Recognition of a GNAT acetyltransferase surface by a helical minibinder

A surface of strands and loops offers a binder nonpolar side chains interspersed with exposed backbone groups. Covering the former is favorable, but burying the latter is costly unless their hydrogen bonds to water are replaced. This was the problem posed by a site on a GNAT family N-acetyltransferase from an unclassified Rheinheimera.

Target sequence: MLSIRQATPSDAPAISVLLQDLTRRFIAPDCSSEGAALLLQSMSESAIAGYIQQANFDYLLGELDGELVAVVATRDNSHLYHLFVASHCQGRGYATRLFAEAKKRCLQRANTAIFTVNSSLYAQPLYQRLGFVAVGGQRNTQGIRDVPMQLLLTSQ

Starting binder: GFDFEEFLRKAKEFWEKQYEKGDLDKLVEFLREARKRLSPEQFKRFAEEYLRFIRRKVRERERRQ

The predicted pose of the binder on its target:
Amino acid sequence: MLSIRQATPSDAPAISVLLQDLTRRFIAPDCSSEGAALLLQSMSESAIAGYIQQANFDYLLGELDGELVAVVATRDNSHLYHLFVASHCQGRGYATRLFAEAKKRCLQRANTAIFTVNSSLYAQPLYQRLGFVAVGGQRNTQGIRDVPMQLLLTSQ
Amino acid sequence: GFDFEEFLRKAKEFWEKQYEKGDLDKLVEFLREARKRLSPEQFKRFAEEYLRFIRRKVRERERRQ
């Protein structure tokens, strides 16, 4: 049974390992070597611990039998910064469940009108299933390719 | 009084300008402002028009590729 809890700085090593593994395997192939290095550096243990300690970030962890299997992070109650699920746990609705909880927490704190995400090419189908729409074409920033996407909250 | 149709017309002009500049942050900021200013009914219509605008711009970009 998946459980969801808020991260603490002591979780940063495990989060970094998960995020960097998934990035190397599924995102880095679409990046230049320099872009991949920058992206992985942004997911270092120290970077993650820093974000967890900043008031405008909210990191939630999905655990299955004590194992970290998913991570979601929002910034400023509106920007989806990370949404990752361990490869052996994908396709089980965990990303949807984590995002639902993150969204709920954001709406409790703010009158959020819109969520934004800078999607890797790999993750774009996931965000589409979550209701995000692409709002621009592929970008290439320092060798990192992404697609800006938005989820507009129209029913509230 | 507040004229929603005029507001929406001006918003569409604003969306076009900011999108062509690539300033997606300005689009997000304007949506947040509209959410505060508009009634729930007005914002629903505003948001539908925004999504229609975005889908059109994405299709135009894809044709240029």
């Amino acid at each position: 049974m998946l459980s969801i809890r808020q991260a603490t700085p002591s979780d940063a090593p495990a989060i970094s390992v998960l995020l960097q593994d998934l990035t190397r395997r599924f995102i880095a192939p679409d990046c230049s070597s320099e872009g991949a290095a920058l992206l992985l550096q942004s997911m270092s243990e120290s970077a993650i611990a820093g974000y967890i300690q900043q008031a405008n970030f909210d990191y939630l962890l999905g655990e299955l039998d004590g194992e970290l299997v998913a991570v979601v992070a929002t910034r400023d109650n509106s920007h989806l910064y990370h949404l990752f699920v361990a490869s052996h746990c994908q396709g089980r609705g965990y990303a949807t469940r984590l995002f639902a909880e993150a969204k709920k927490r954001c709406l409790q704190r703010a009158n959020t009108a819109i969520f934004t995400v800078n999607s890797s090419l790999y993750a774009q189908p996931l965000y589409q299933r979550l209701g995000f729409v692409a709002v621009g074409g592929q970008r290439n920033t320092q060798g990192i390719r992404d697609v800006p996407m938005q989820l507009l909250l129209t029913s509230q | 009084g507040f004229d929603f149709e005029e507001f929406l017309r001006k918003a569409k002009e604003f969306w076009e300008k900011q999108y062509e500049k690539g300033d997606l942050d300005k689009l997000v900021e304007f949506l947040r402002e509209a959410r505060k200013r508009l009634s729930p009914e007005q914002f629903k219509r505003f948001a539908e028009e925004y999504l229609r605008f975005i889908r059109r711009k994405v299709r135009e970009r894809e044709r240029r590729q």

All structures and binding changes were computed, and none was measured at the bench. Below, residues numbered up to 65 are the binder's, and higher numbers are the target's.

At the start, Y19 in binder helix 1 hydrogen-bonded to the backbone of target V135. Helix 2 laid L24, V28 and L31 against P148, I114 and L152, while R32 and R35 supplied hydrogen bonds. Helix 3 covered Q150, L152 and the loop from V135 to G137. Each design was made from, and compared with, the current lead, initially this starting binder.

Design 1. The swap I54L, in helix 3, was predicted to bind worse. Leucine rested on target V135 as isoleucine had. Nearby, Y50 gained contact with L152 and V58 with A134, while A47 left L152. Moving the side chain's branch point may have altered how the helix sat, but the contacts gave no clear cause for the loss.

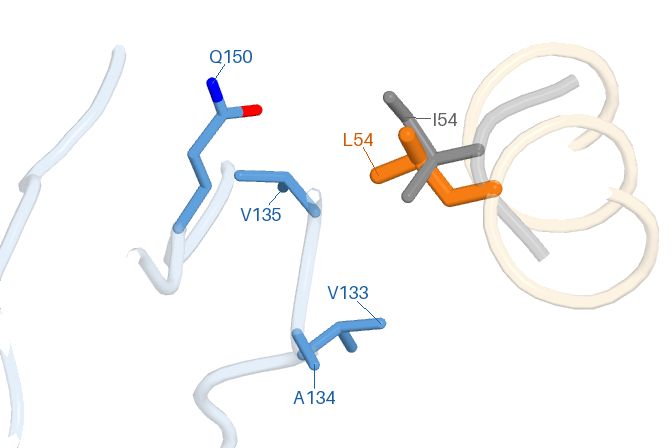
I54L beside target V133, A134, V135 and Q150, with the old side chain gray, the new one orange and the target's residues blue. The close-ups each come from a single predicted structure, whose polar contacts are dashed; the text counts only contacts that most of the models share.

Design 2. Y19T+Y50W, in helices 1 and 3, was predicted to bind far worse. The two tyrosines had hydrogen-bonded to target V135 and Q150, and without them the binder could not be placed reliably. Threonine has much less reach, and tryptophan is bulkier and lacks the hydroxyl, so either swap could have been responsible.

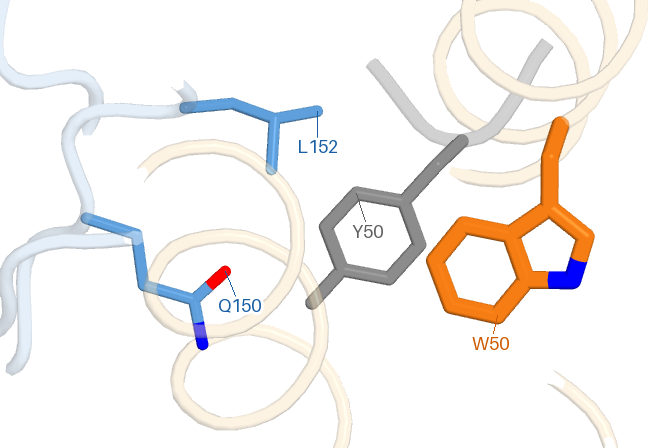
Y50W near target Q150 and L152, with the variant laid onto the earlier design's pose.

Design 3. With L51Y in helix 3, predicted binding was about the same. Tyrosine kept leucine's contact with target L152, reached V133 and hydrogen-bonded to the L152 backbone. Y50 also met L152, while R61 left G136. The added contacts brought no net benefit, and the starting binder remained the current lead.

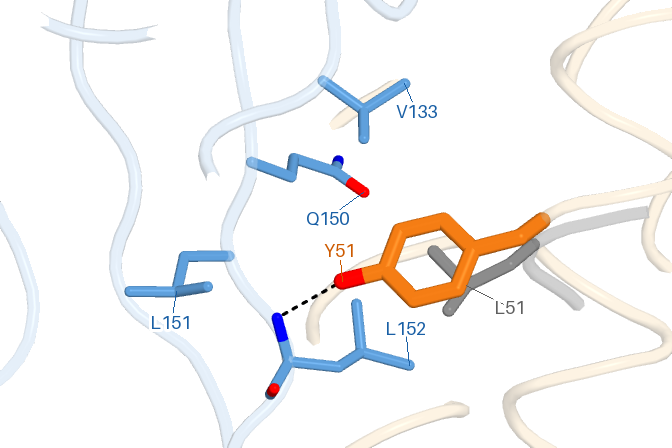
L51Y among target V133, Q150, L151 and L152.

Design 4. The pair R32Y+Y50H, in helices 2 and 3, was predicted to bind far worse, and no dependable arrangement of the complex emerged. R32 had hydrogen-bonded to target S78, and Y50 to Q150. Both replacements can form hydrogen bonds, but perhaps not with the reach and geometry needed here. Their effects could not be separated.

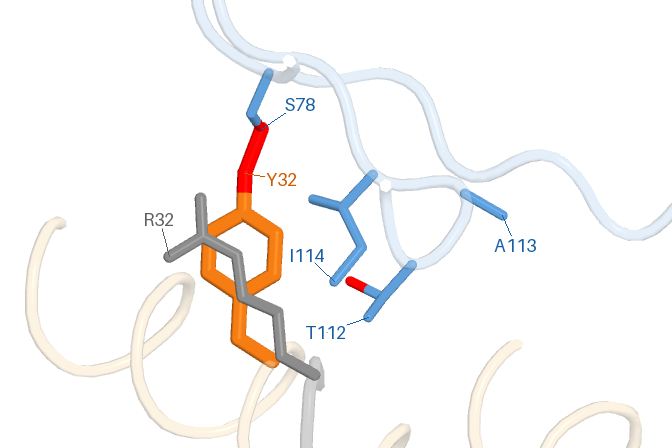
R32Y with target S78, T112, A113 and I114.

Design 5. L31F+R35L, both in helix 2, was predicted to bind worse. F31 extended its coverage from target L152 to A113 and I114. L35 still touched A113 but could not replace arginine's hydrogen bonds to the T112 and L153 backbones. Exchanging a polar group for more nonpolar surface apparently did not pay in this combination.

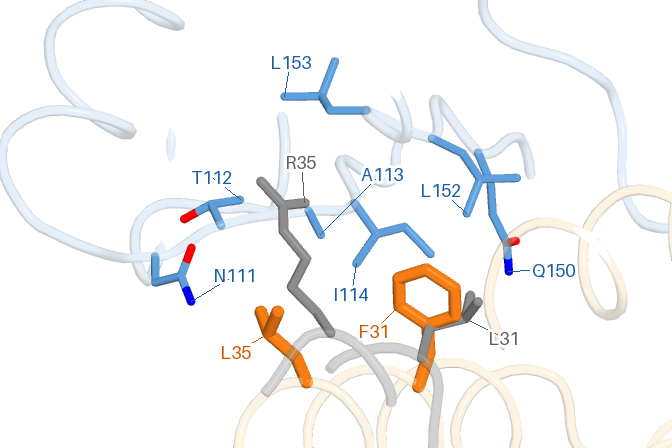
R35L and L31F facing target N111 to I114, Q150, L152 and L153.

Design 6. A binder carrying L24F+R35E in helix 2 was predicted to bind worse. F24 kept target P148 and added V135 and G136, while V28 moved from I114 to T116. E35 hydrogen-bonded to T112 and the A113 backbone, but the link to L153 disappeared. A carboxylate cannot donate to backbone carbonyls as arginine can, which may have mattered, though the larger F24 could also have contributed.

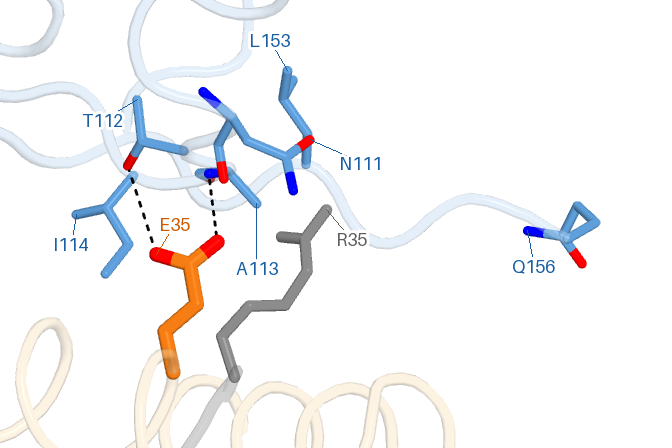
R35E near target N111 to I114, L153 and Q156.

Design 7. Y19F+F43L, in helices 1 and 3, was predicted to bind far worse, leaving the binder's position uncertain. Y19F removed the hydroxyl available to bond with the target V135 backbone, whereas F43 had only grazed A113, L152 and L153. The hydroxyl was thus the likelier cause, although this pair could not establish it.

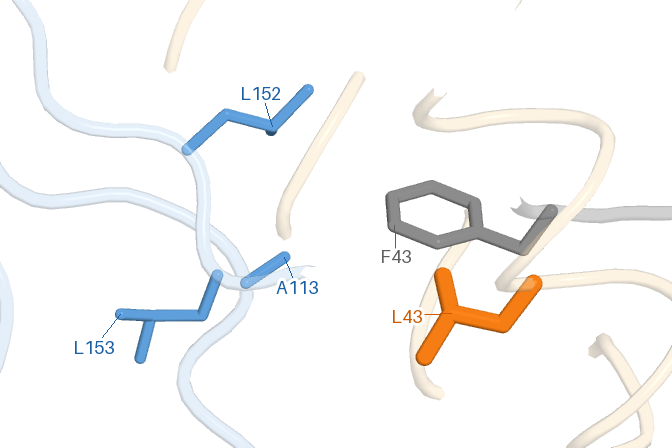
F43L beside target A113, L152 and L153.

Design 8. Combining F43L+L51V in helix 3 gave a design predicted to bind worse. The binder shifted, bringing L43 onto target N111 and V51 onto I114 as well as L152. L31 moved from L152 to I114, and R32 lost its bond to S78. Shrinking two nonpolar side chains plausibly let the helices settle into a poorer fit.

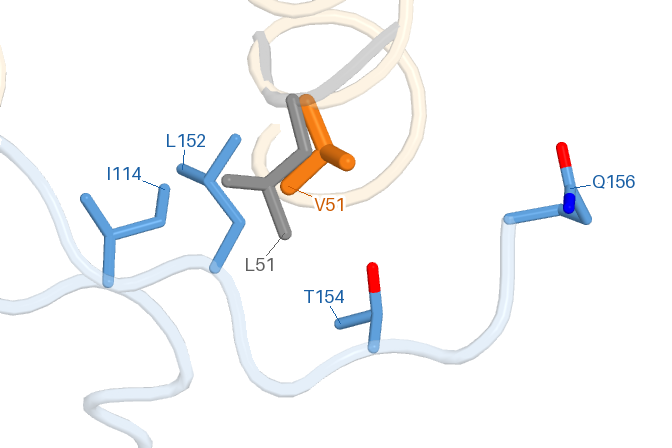
L51V with target I114, L152, T154 and Q156, the old binder laid onto the new pose.

Design 9. The single swap Y50T, in helix 3, was predicted to bind far worse. Tyrosine had both lain against target Q150 and hydrogen-bonded to it, and with threonine no trustworthy binding mode was found. A hydroxyl alone was evidently insufficient. The ring probably supplied both contact surface and the length to deliver that hydroxyl.

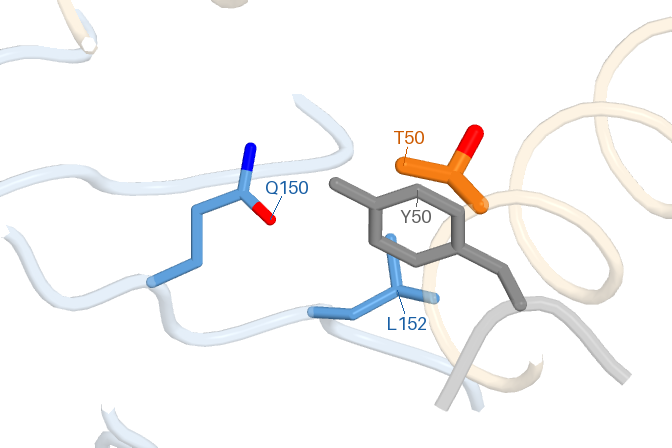
Y50T next to target Q150 and L152.

Design 10. On its own, L31F in helix 2 was predicted to bind better, and it became the current lead. The ring covered target A113 and I114 in addition to L152, probably filling this nonpolar patch more fully. R32 gained bonds to the T112 and I114 backbones as R35 lost its bonds to T112 and L153. The result implicated R35L in design 5, although the loss of those R35 bonds, tolerated here, could not be the whole explanation.

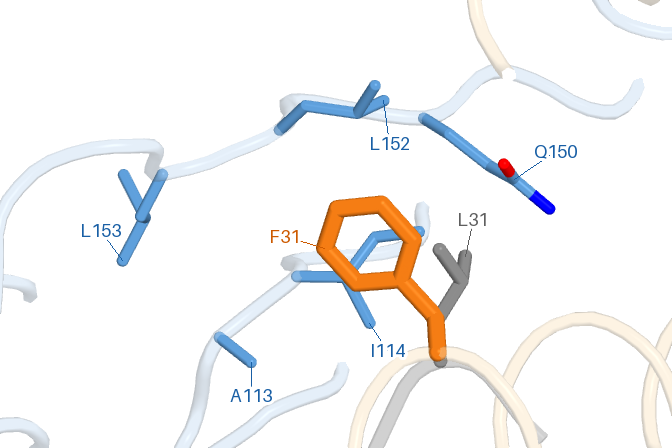
L31F against target A113, I114, Q150, L152 and L153.

Design 11. Y19F+F31L, in helices 1 and 2, was predicted to bind far worse. Restoring leucine gave up the contacts with target A113 and I114, along with R32's new backbone bonds. F19 lost the hydrogen bond to V135 and only brushed that residue. This was effectively the starting binder with Y19F, and since the drop exceeded the gain from L31F, it suggested a substantial role for the Y19 hydroxyl.

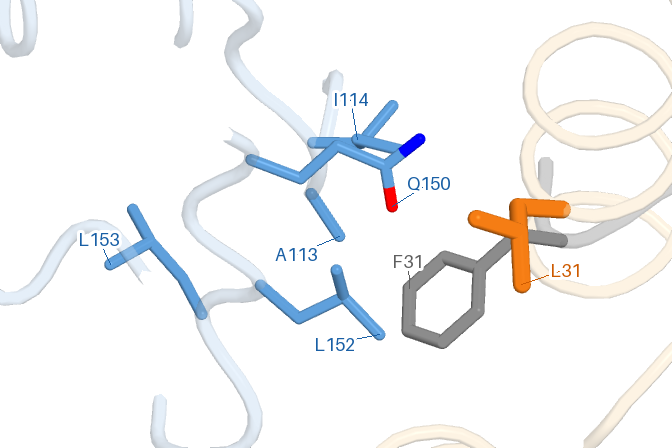
F31L with target A113, I114, Q150, L152 and L153.

Design 12. With L24F+Y50W, in helices 2 and 3, the design was predicted to bind far worse. L24 had rested on target V135 and P148, and Y50 had bonded to Q150 while touching L152. The new complex was too uncertain to interpret. Because L24F had allowed a defined complex in design 6, suspicion fell mainly on tryptophan.

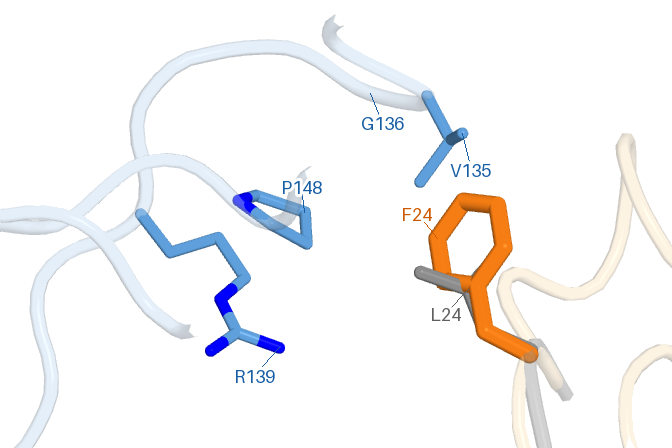
L24F near target V135, G136, R139 and P148.

Design 13. Q18V+E49L, in helices 1 and 3, left predicted binding essentially unchanged and was not kept. Neither original residue had touched the target consistently. V18 now skimmed V135, while L49 still had no lasting partner. The binder shifted, and Y19 traded its bond to V135 for a backbone-to-backbone bond with G136. Nonpolar groups seemed to offer little at these peripheral positions.

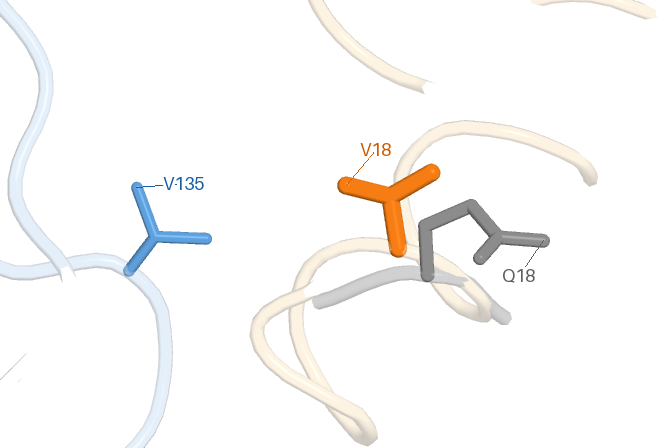
Q18V beside target V135, with the old binder laid onto the new pose.

Design 14. The pair F31I+R61E, in helices 2 and 3, was predicted to bind better and became the current lead. I31 held target I114 and L152 but released A113. E61 hydrogen-bonded to the G137 backbone, where arginine had merely rested, consistent with a carboxylate accepting from an exposed amide NH. R35 recovered its bonds to T112 and L153 as R32 lost its backbone bonds. Either swap, or both, could have produced the gain.

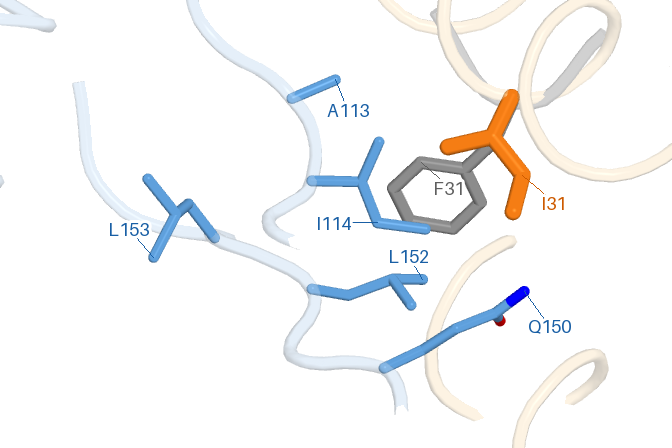
F31I facing target A113, I114, Q150, L152 and L153.

Design 15. L24E, in helix 2, was predicted to bind far worse. Leucine had lain on target P148, whereas glutamate touched T116 instead. R32 also lost its bond to S78, and R35 its contact with N111. The likely cost was replacing a nonpolar partner for the proline ring with a charge that resists removal from water.

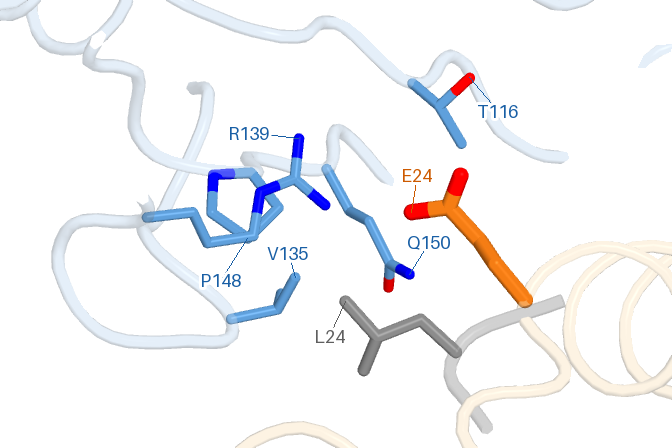
L24E among target T116, V135, R139, P148 and Q150.

Design 16. Introducing A47E into helix 3 gave a design predicted to bind far worse. Alanine had fitted against target L152, while glutamate touched T154 and bonded to the L153 backbone. R35 lost its own bond to L153, Y19 switched its bond from V135 to G136, and V58 left V135. A large charged residue seemed to have gained its hydrogen bond by unsettling the wider interface.

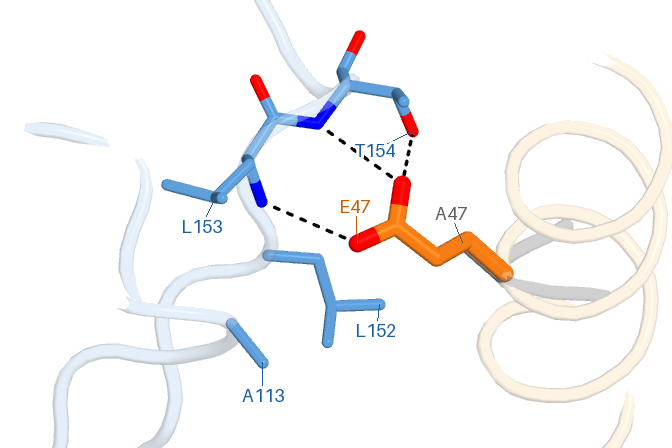
A47E beside target A113, L152, L153 and T154.

Design 17. R32I+V58H, in helices 2 and 3, was predicted to bind worse. I32 lay on target I114 in place of arginine's bond to S78. H58 exchanged valine's contact with V135 for one with A134 and a bond to the G136 backbone. The bonds from Y19 to V135 and R35 to L153 again disappeared. These losses may have outweighed the gains, but neither swap could be singled out.

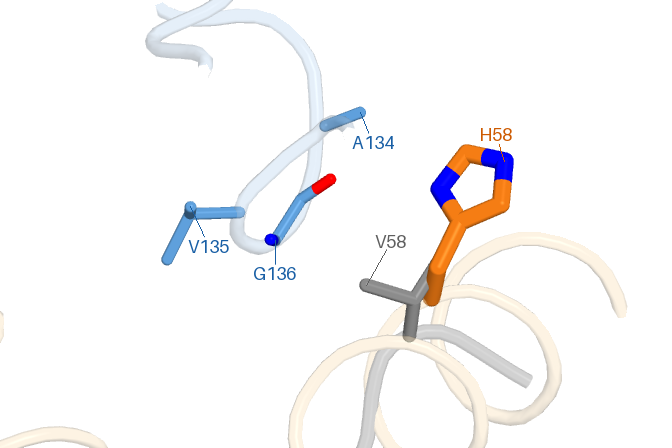
V58H next to target A134, V135 and G136.

Design 18. The helix 3 swap L51Y, now alongside I31 and E61, was predicted to bind better and was kept. In the current lead, L51 had only grazed target V133. Tyrosine covered V133 and L152 and bonded to the L152 backbone. L24 gained V135 and F43 gained T154, although E61 lost its bond to G137. In design 3 the same swap had replaced a leucine already touching L152, so it may have had more to add here.

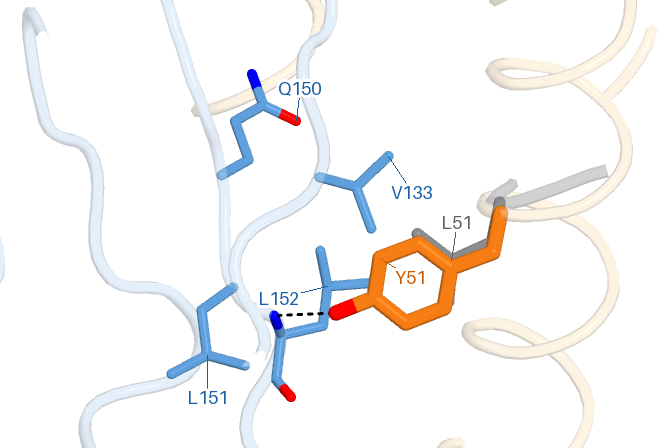
L51Y against target V133, Q150, L151 and L152.

Design 18 was the best overall. It differed from the starting binder by L31I+L51Y+R61E and was predicted to bind far better, with a confidently modelled interface.

Final binder: GFDFEEFLRKAKEFWEKQYEKGDLDKLVEFIREARKRLSPEQFKRFAEEYYRFIRRKVREEERRQ

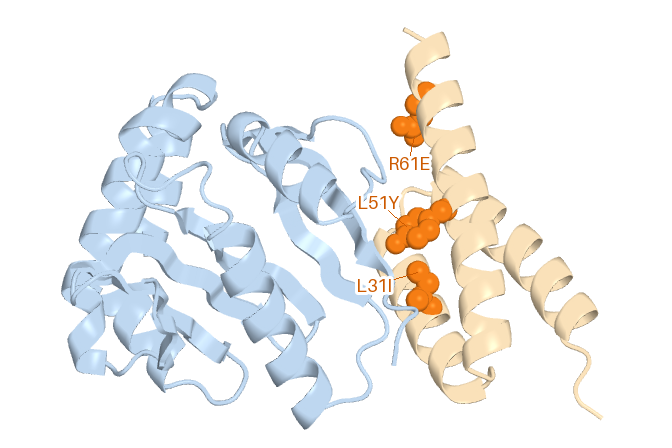
The whole final complex, with the target pale blue, the binder pale orange and the side chains that differ from the start as orange spheres.

The predictions favored nonpolar coverage of target I114, V133, V135, P148 and L152, combined with well-placed hydrogen bonds. Tyrosine suited binder position 19 for the V135 backbone, position 50 for Q150 and, depending on the surrounding sequence, position 51 for V133 and L152. Position 24 favored leucine over a charged residue. Position 31 favored a hydrophobic side chain spanning I114 and L152, either phenylalanine or, together with E61, isoleucine. V28, the small A47, I54 and V58 completed the nonpolar face. Arginines at 32 and 35 served S78 and the T112 and L153 backbones, although these positions, like 61, were changed only in pairs.

The predictions disfavored removing the Y19 hydroxyl, replacing Y50, placing glutamate at 24 or 47, shrinking 43 and 51 together, and even exchanging isoleucine for leucine at 54. Added contacts were no guarantee of better predicted binding, since their value appeared to depend on what they displaced.